A proline in a helix sits at the centre of this binding site on glycine cleavage system protein H from Hydrogenophilus. Acidic residues flank it, and nearby strands supply an isoleucine, a tryptophan and another proline. The binder is a nanobody, numbered sequentially along its chain, as is the target.

Target sequence: MQTTNAIADDRIYLPTHQWLQPEGEGLWRMGITPFAAEQLGDVVFVELPDREVRVNEDETLFVVESVKTASDVPAPVDLEVLDVNRALHDHPEWLNEAPLHHWIVLFRAEKPIDPEKCLTAETYAQRIAAER

Starting nanobody: QVQLQESGGGLVQPGGSLRLSCAASGTISSKSVLGWYRQAPGKERELVASIFGDDLPGYAESVEGRFTISRDNVKNTLYLQMNSLKPEDTAMYYCRDSYSESWGQGTQVTVSS

A model of the two together, with the target as the first chain:
């Protein structure tokens, strides 16, 4: 039995509490971290972007709404949205239950991912441990 | 504490090639993002290429098809192969990883006839 803030090491993390998992050929899956889900509380709605839209870095990519607040999640890089996890429209609570399992957006990066803006799993874990 | 050192720059003619190296003083995680940046006089530093792990490279549009980023995990070295060089590629080139706290001295690439 494991409801956990565990950090998977097969992906990179952002200081804004998202994860990016590589799919090859410039493709990435994106979701929120367990820490983000914990801070949001019970997630009640995810506002997903349309497929095939382009989003510039730092513009809102999707919105996660909880009983406490709404969180605008920014695009980490200039990107094109290829797909969204529509199951989250019906099951937003999966982001609380297993955030590392449930991707939100699949995107094609239009620029290289910037090392300065990314954290390894190890560095991210240290950062969130320091915040507690 | 890993230190990164750039090398391999020089003066070349347009159309020429150079291979830049970024040697690490210790092991760099295979789960980190490594990148090459460049800064021309009077311009902001820009990311030209990055790589996650061994096989997920990305390139700025201005260099795509001409530059190739790669890494050698045994040697703890990041490379940038630069082909078909143009005068606008003239810049100081820097490497960095997700752990770096400061920039190195860089390596100068000058493309001039």
């Amino acid at each position: 039995m494991q409801t956990t803030n565990a950090i998977a090491d097969d992906r990179i993390y952002l200081p804004t509490h998202q994860w990016l998992q590589p799919e090859g050929e410039g493709l990435w899956r994106m979701g929120i971290t367990p820490f983000a889900a914990e801070q949001l509380g019970d997630v009640v709605f995810v506002e997903l972007p349309d497929r095939e839209v382009r989003v510039n870095e730092d513009e809102t990519l999707f919105v996660v709404e909880s009983v406490k607040t709404a969180s605008d999640v920014p695009a980490p890089v200039d990107l094109e949205v290829l797909d969204v996890n529509r199951a989250l429209h019906d099951h937003p609570e999966w982001l609380n239950e297993a955030p590392l399992h449930h991707w939100i957006v699949l995107f094609r990066a239009e620029k290289p991912i910037d090392p300065e803006k990314c954290l390894t799993a190890e560095t991210y874990a240290q950062r969130i441990a320091a915040e507690r | 504490q890993v230190q990164l050192q750039e090398s391999g720059g020089g003066l070349v003619q347009p159309g020429g090639s150079l291979r830049l190296s970024c040697a690490a003083s210790g092991t760099i995680s295979s789960k980190s993002v490594l990148g090459w940046y460049r800064q021309a006089p009077g311009k902001e530093r820009e990311l030209v290429a990055s790589i996650f792990g061994d096989d997920l490279p990305g390139y700025a549009e201005s260099v795509e098809g001409r530059f190739t980023i790669s890494r050698d995990n045994v040697k703890n070295t990041l490379y940038l192969q630069m082909n078909s060089l143009k005068p606008e590629d003239t810049a100081m080139y820097y490497c960095r990883d997700s752990y770096s706290e400061s920039w190195g001295q860089g390596t100068q690439v000058t493309v001039s006839s």

All structures and effects on binding here are computed, not measured.

In the starting model, the nanobody's Val33, Tyr37, Leu47 and Ser50 surround that central proline, the target's Pro115. CDR2 reaches the strands, while CDR3 meets the target's Glu116 and Thr120. Each variant is built on the reference, the best design so far, and compared with it.

## Positions 55 and 99

Asp55→Thr in CDR2 with Tyr99→Lys in CDR3 comes out ahead in the prediction. Thr55 touches the target's Pro22, whereas the aspartate had no stable partner. Lys99 gives up the tyrosine's hydrogen bond to the target's Thr120 but stays against it and forms a salt bridge with Glu122. Either replacement could be responsible, and both enter the reference.

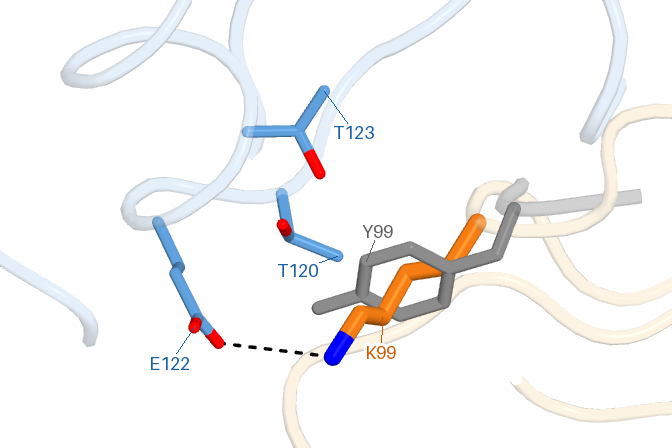
Tyr99→Lys beside Thr120, Glu122 and Thr123, with the old side chain gray, the new one orange and target residues blue. Throughout, dashed lines are the polar contacts of just the one model drawn; the text counts only contacts that most of the models share.

## Position 96

Arg96→Gln in CDR3 ranks worse. The arginine lies against the target's Glu116 and forms a salt bridge with it, while the shorter, neutral glutamine only grazes that residue. The lost charge pairing probably explains the result, and Arg96 stays.

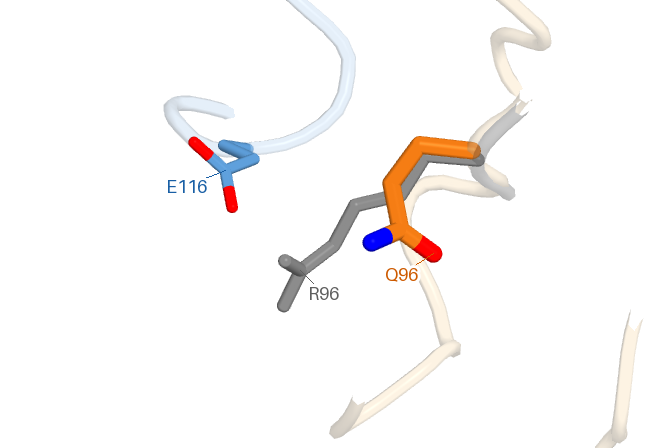
Arg96→Gln beside the target's Glu116.

## Positions 56, 59 and 98

Leu56→Phe and Tyr59→Gly in CDR2, with Ser98→Asn in CDR3, are predicted to impair binding severely. Phe56 loses the leucine's close contact with the target's Glu25, and Asn98 keeps the target's Pro115 but loses Cys118. Glycine at 59 may also loosen the backbone. The causes cannot be separated, and the reference stands.

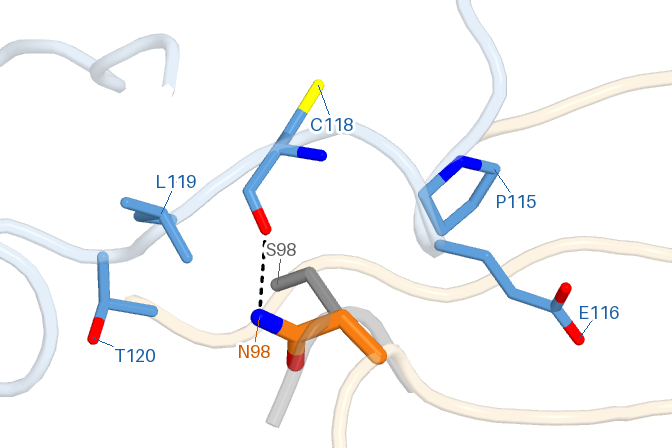
Ser98→Asn near the target's Pro115, Cys118 and Thr120.

## Positions 31, 34 and 52

Lys31→Glu and Leu34→Phe in CDR1, with Phe52→Asp in CDR2, fall far behind in the prediction. Phe52 rests against the target's Arg11, Ile12, Pro22 and Trp28; aspartate leaves this largely nonpolar patch for Pro112 as the pose shifts. Glu31 loses the lysine's contact with the target's Asp9, plausibly through repulsion. Both changes could contribute, and the variant is dropped.

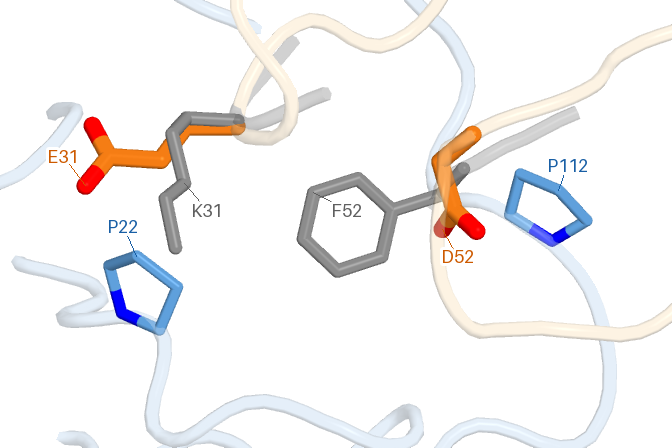
Phe52→Asp and Lys31→Glu with the target's Pro22 and Pro112, the old binder overlaid on the new pose.

## Positions 31, 34 and 98

The variant carrying Lys31→Leu, Leu34→Arg and Ser98→Asn strongly underperforms in silico. All three positions keep their target partners, so the contacts explain little. Residue 34 usually points into a nanobody's core, where an arginine could disturb the fold. None is kept.

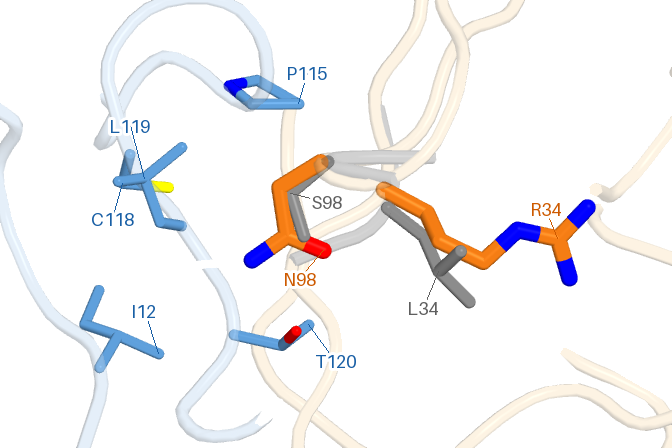
Ser98→Asn and Leu34→Arg near the target's Ile12, Pro115 and Cys118.

## Positions 52, 55 and 99

Together, Phe52→Tyr, Thr55→Asp and Lys99→Arg are predicted to improve binding. Tyr52 keeps a ring against the target's Ile12, Pro22 and Trp28, and the nanobody's Lys31 gains a hydrogen bond to the target's Asp9 backbone. Asp55 gives up the target's Pro22, and Arg99 touches Thr120 without the salt bridge to Glu122, so neither lost contact appears essential. This becomes the reference.

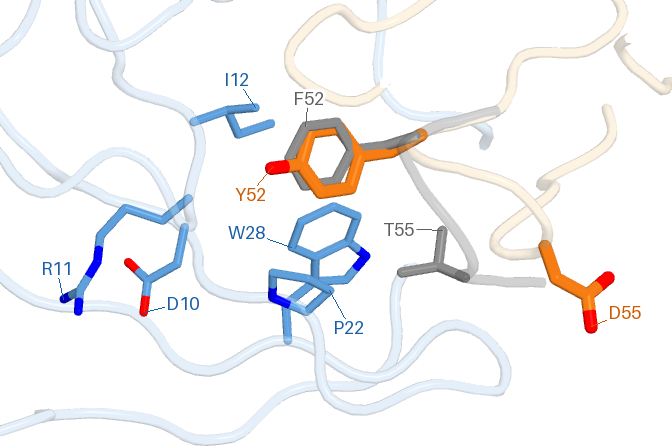
Phe52→Tyr and Thr55→Asp near the target's Ile12, Pro22 and Trp28.

## Positions 58 and 99

Gly58→Tyr in CDR2 plus Arg99→Asn ranks much worse. Tyr58 reaches the target's Gly26, Ala109 and Pro112 and hydrogen-bonds to Trp28, while Asn99 hydrogen-bonds to the target's Thr120 and Thr123. These additions do not explain the decline, though losing a positive charge near an acidic target might contribute. Both replacements are discarded.

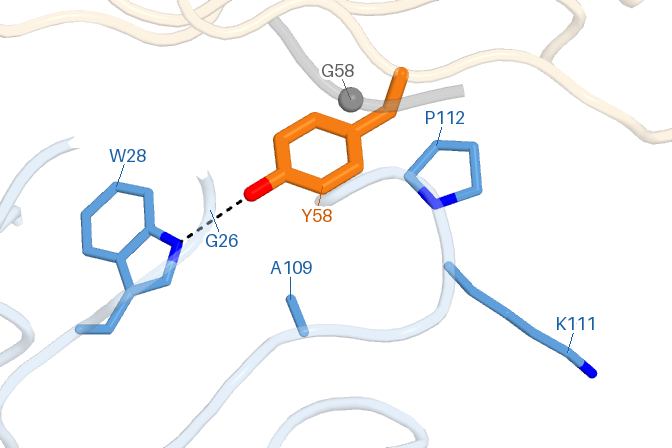
Gly58→Tyr beside the target's Gly26, Trp28, Ala109 and Pro112.

## Position 52: phenylalanine

Tyr52→Phe, alone, comes out behind in the prediction. Phenylalanine covers the same patch and also touches the target's Arg11, so the contacts offer no clear reason. Since only the hydroxyl is removed, that group appears useful, perhaps by suiting the patch's polar rim. Tyr52 remains.

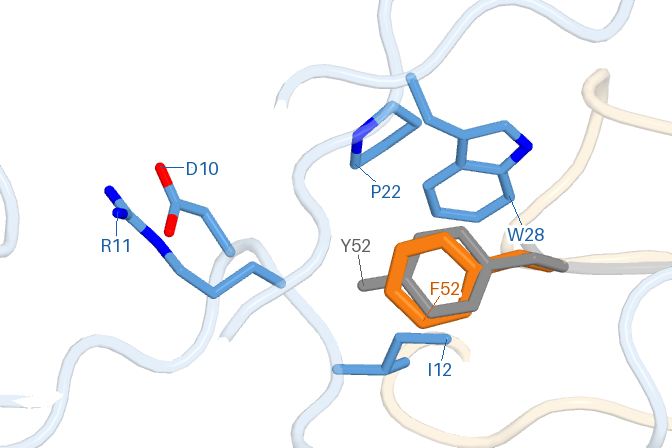
Tyr52→Phe beside the target's Arg11, Ile12, Pro22 and Trp28.

## Position 52: leucine

Tyr52→Leu is predicted to diminish binding greatly. Leucine still reaches the target's Ile12, Pro22 and Trp28, but nonpolar character alone seems insufficient. A broad, flat ring probably fits against proline and tryptophan better than a branched chain does. The tyrosine is retained.

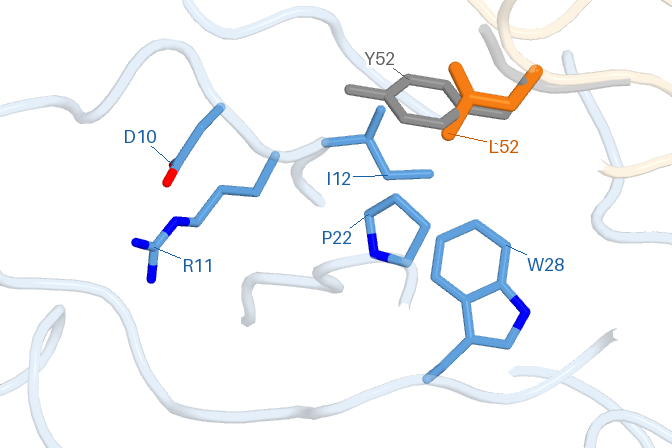
Tyr52→Leu beside the target's Ile12, Pro22 and Trp28.

## Positions 33, 34 and 52

Combining Val33→Ile, Leu34→Phe and Tyr52→Ser gives a variant that ranks far worse. It cannot be placed reliably on the target, so its contacts are unknown. In the reference, Val33 nestles among the target's Ile12, Ile113, Pro115 and Cys118. Crowding there or losing the ring at 52 could be the cause, and the reference holds.

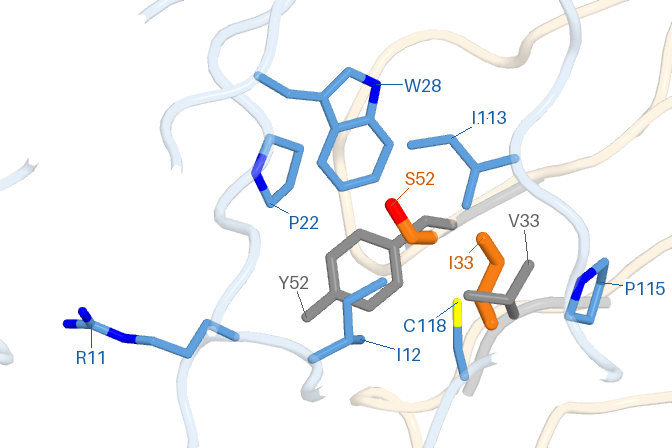
Val33→Ile and Tyr52→Ser with the target's Ile12, Trp28, Pro115 and Cys118.

## Positions 32, 50 and 59

Ser32→Tyr in CDR1, with Ser50→Ala and Tyr59→Ser in CDR2, underperforms badly in silico. Alanine has no hydroxyl to maintain Ser50's hydrogen bond to the target's Ile113 backbone, although the nanobody's Tyr52 picks up that partner. Positions 32 and 59 remain at the fringe of the interface. No single replacement can be blamed, and all are set aside.

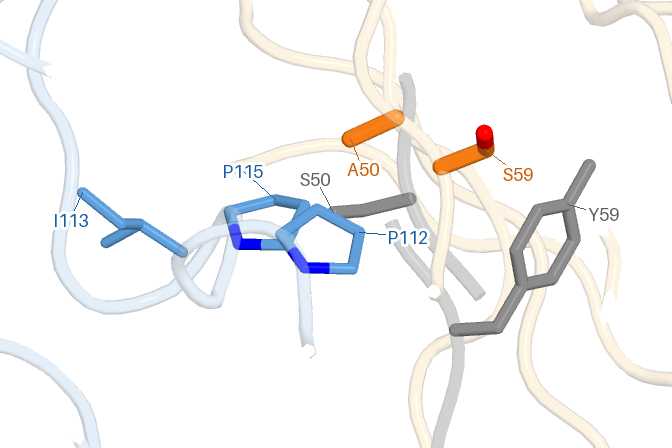
Ser50→Ala and Tyr59→Ser near the target's Pro112, Ile113 and Pro115.

## Position 35: isoleucine

With Gly35→Ile in CDR1, the design comes out far behind in the prediction, and no dependable binding arrangement emerges. The glycine only brushes the target's Pro115, but its lack of a side chain may leave the space that proline needs. Gly35 stays.

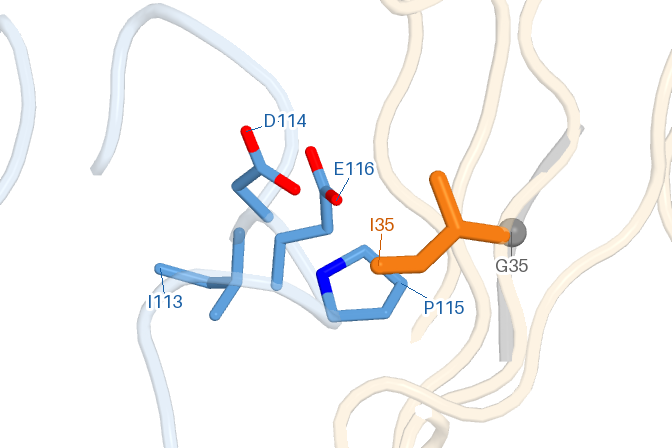
Gly35→Ile near the target's Asp114, Pro115 and Glu116, with the variant overlaid on the earlier pose.

## Position 35: proline

Gly35→Pro ranks far worse, and its placement on the target is likewise uncertain. Proline adds bulk opposite the target's Pro115, restricts the backbone and removes an amide hydrogen. Both results suggest that this position has little room, so glycine is kept.

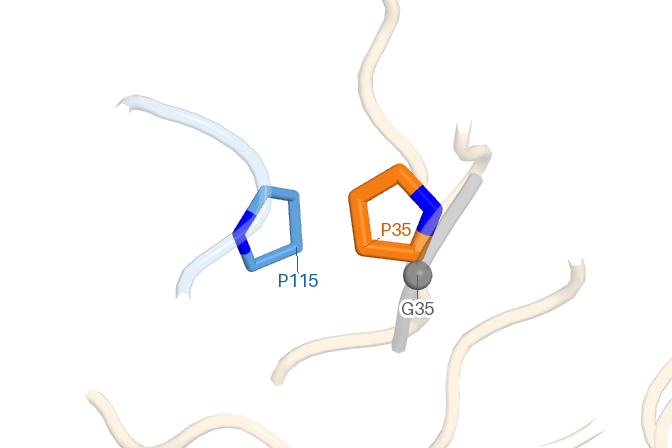
Gly35→Pro beside the target's Pro115.

## Position 32

On its own, Ser32→Tyr is predicted to impair binding sharply. The ring settles against the target's Thr120, which serine only skims, but the nanobody's Arg99 loses that contact. Lys31 also trades its hydrogen bond to the target's Asp9 backbone for a salt bridge. The bulk may displace useful neighbours, and could account for the earlier variant containing Tyr32. Serine remains.

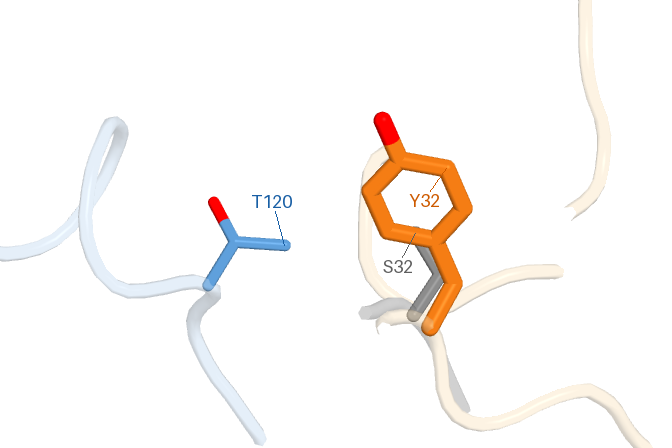
Ser32→Tyr beside the target's Thr120.

## Position 56

Leu56→Tyr outperforms the reference in silico. Tyrosine touches the target's Pro22 and Gly24, as leucine does, while the nanobody's Tyr52 gains contact with the target's Arg11 and a hydrogen bond to its backbone. The ring may cover the shallow proline and glycine surface better and help seat CDR2. This variant is the new reference.

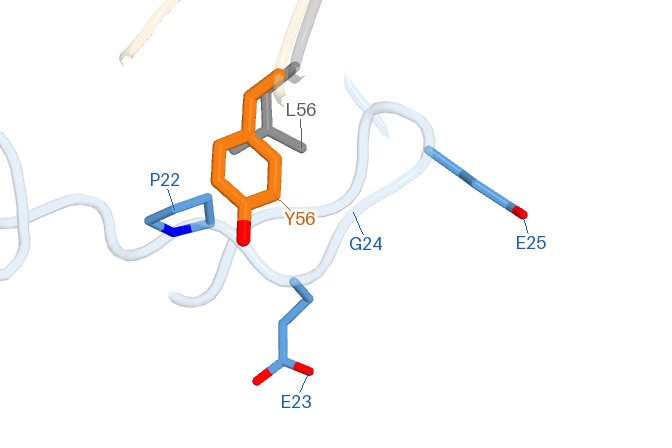
Leu56→Tyr beside the target's Pro22, Glu23, Gly24 and Glu25.

## Positions 59 and 99

Tyr59→Arg paired with Arg99→Ile ranks much worse. Arg59 stays marginal to the target's Pro112 and Ile99 still meets Thr120, but the nanobody's Tyr52 loses its hold on the target's Arg11. That loss may matter, although its origin is unclear. Neither replacement is adopted.

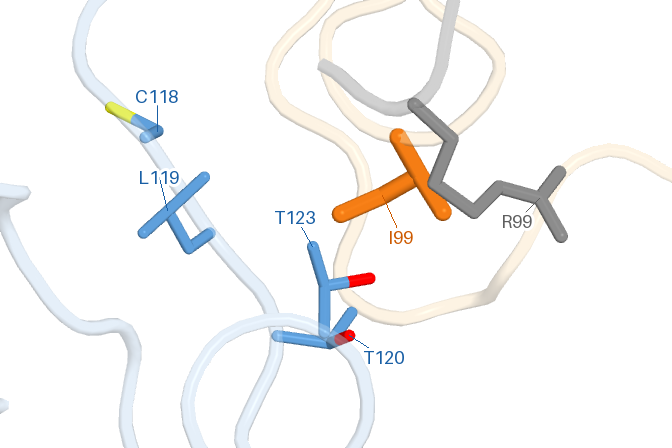
Arg99→Ile near the target's Cys118, Thr120 and Thr123.

## Positions 98 and 101

Ser98→Gly and Glu101→Gly, both in CDR3, leave predicted binding about the same. Gly98 loses the serine's close fit against the target's Pro115 and Cys118, the nanobody's Trp103 loses the target's Glu116, and position 101 has no lasting partner either way. Those contacts may contribute little, or the effects may cancel. The reference is unchanged.

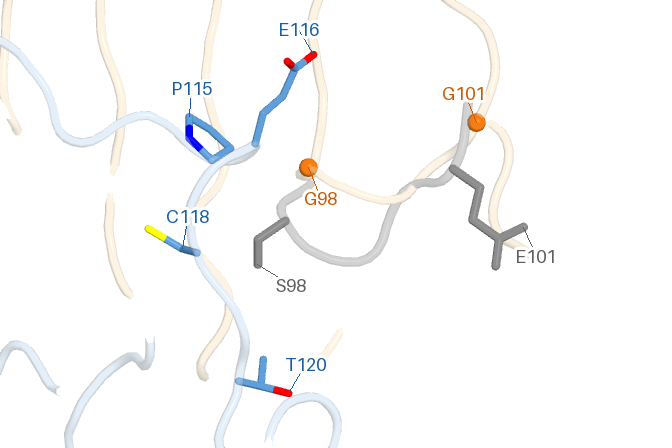
Ser98→Gly and Glu101→Gly near the target's Pro115, Glu116 and Cys118.

## What the predictions favor

The best design is the variant that introduces Tyr56. It ranks far better than the start and has a confidently predicted interface. Its net replacements are Phe52→Tyr, Leu56→Tyr and Tyr99→Arg.

Final nanobody: QVQLQESGGGLVQPGGSLRLSCAASGTISSKSVLGWYRQAPGKERELVASIYGDDYPGYAESVEGRFTISRDNVKNTLYLQMNSLKPEDTAMYYCRDSRSESWGQGTQVTVSS

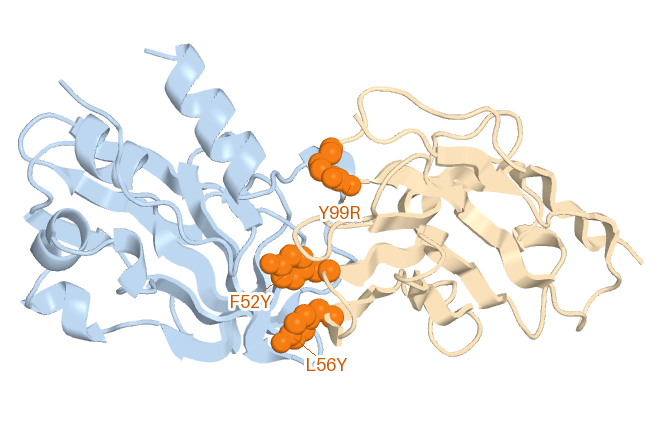
The final complex, with the target pale blue, the nanobody pale orange and side chains that differ from the start as orange spheres.

The predictions favor tyrosine at binder position 52, over the target's Ile12, Pro22 and Trp28, and another at 56, over Pro22 and Gly24. They also favor Arg96 paired with the target's Glu116. Lysine or arginine at 99, beside the target's Thr120, accompanies improvement, though neither is tested alone.

Around the target's Pro115, the favored design keeps Gly35 and the nonpolar Val33 and Leu47. Its Tyr37 hydrogen-bonds to the target's Asp114, Ser50 to the Ile113 backbone and Lys31 to the Asp9 backbone; of these positions, only 35 is tested individually.

The changes to avoid are added bulk at binder positions 32 and 35, loss of the ring at 52 and loss of the charge at 96. Variants replacing Leu34 or Tyr59 also rank poorly, though always alongside other changes. Against this target, the predictions favor aromatic cover for the strands, room for the central proline and a positive partner for the glutamate beside it.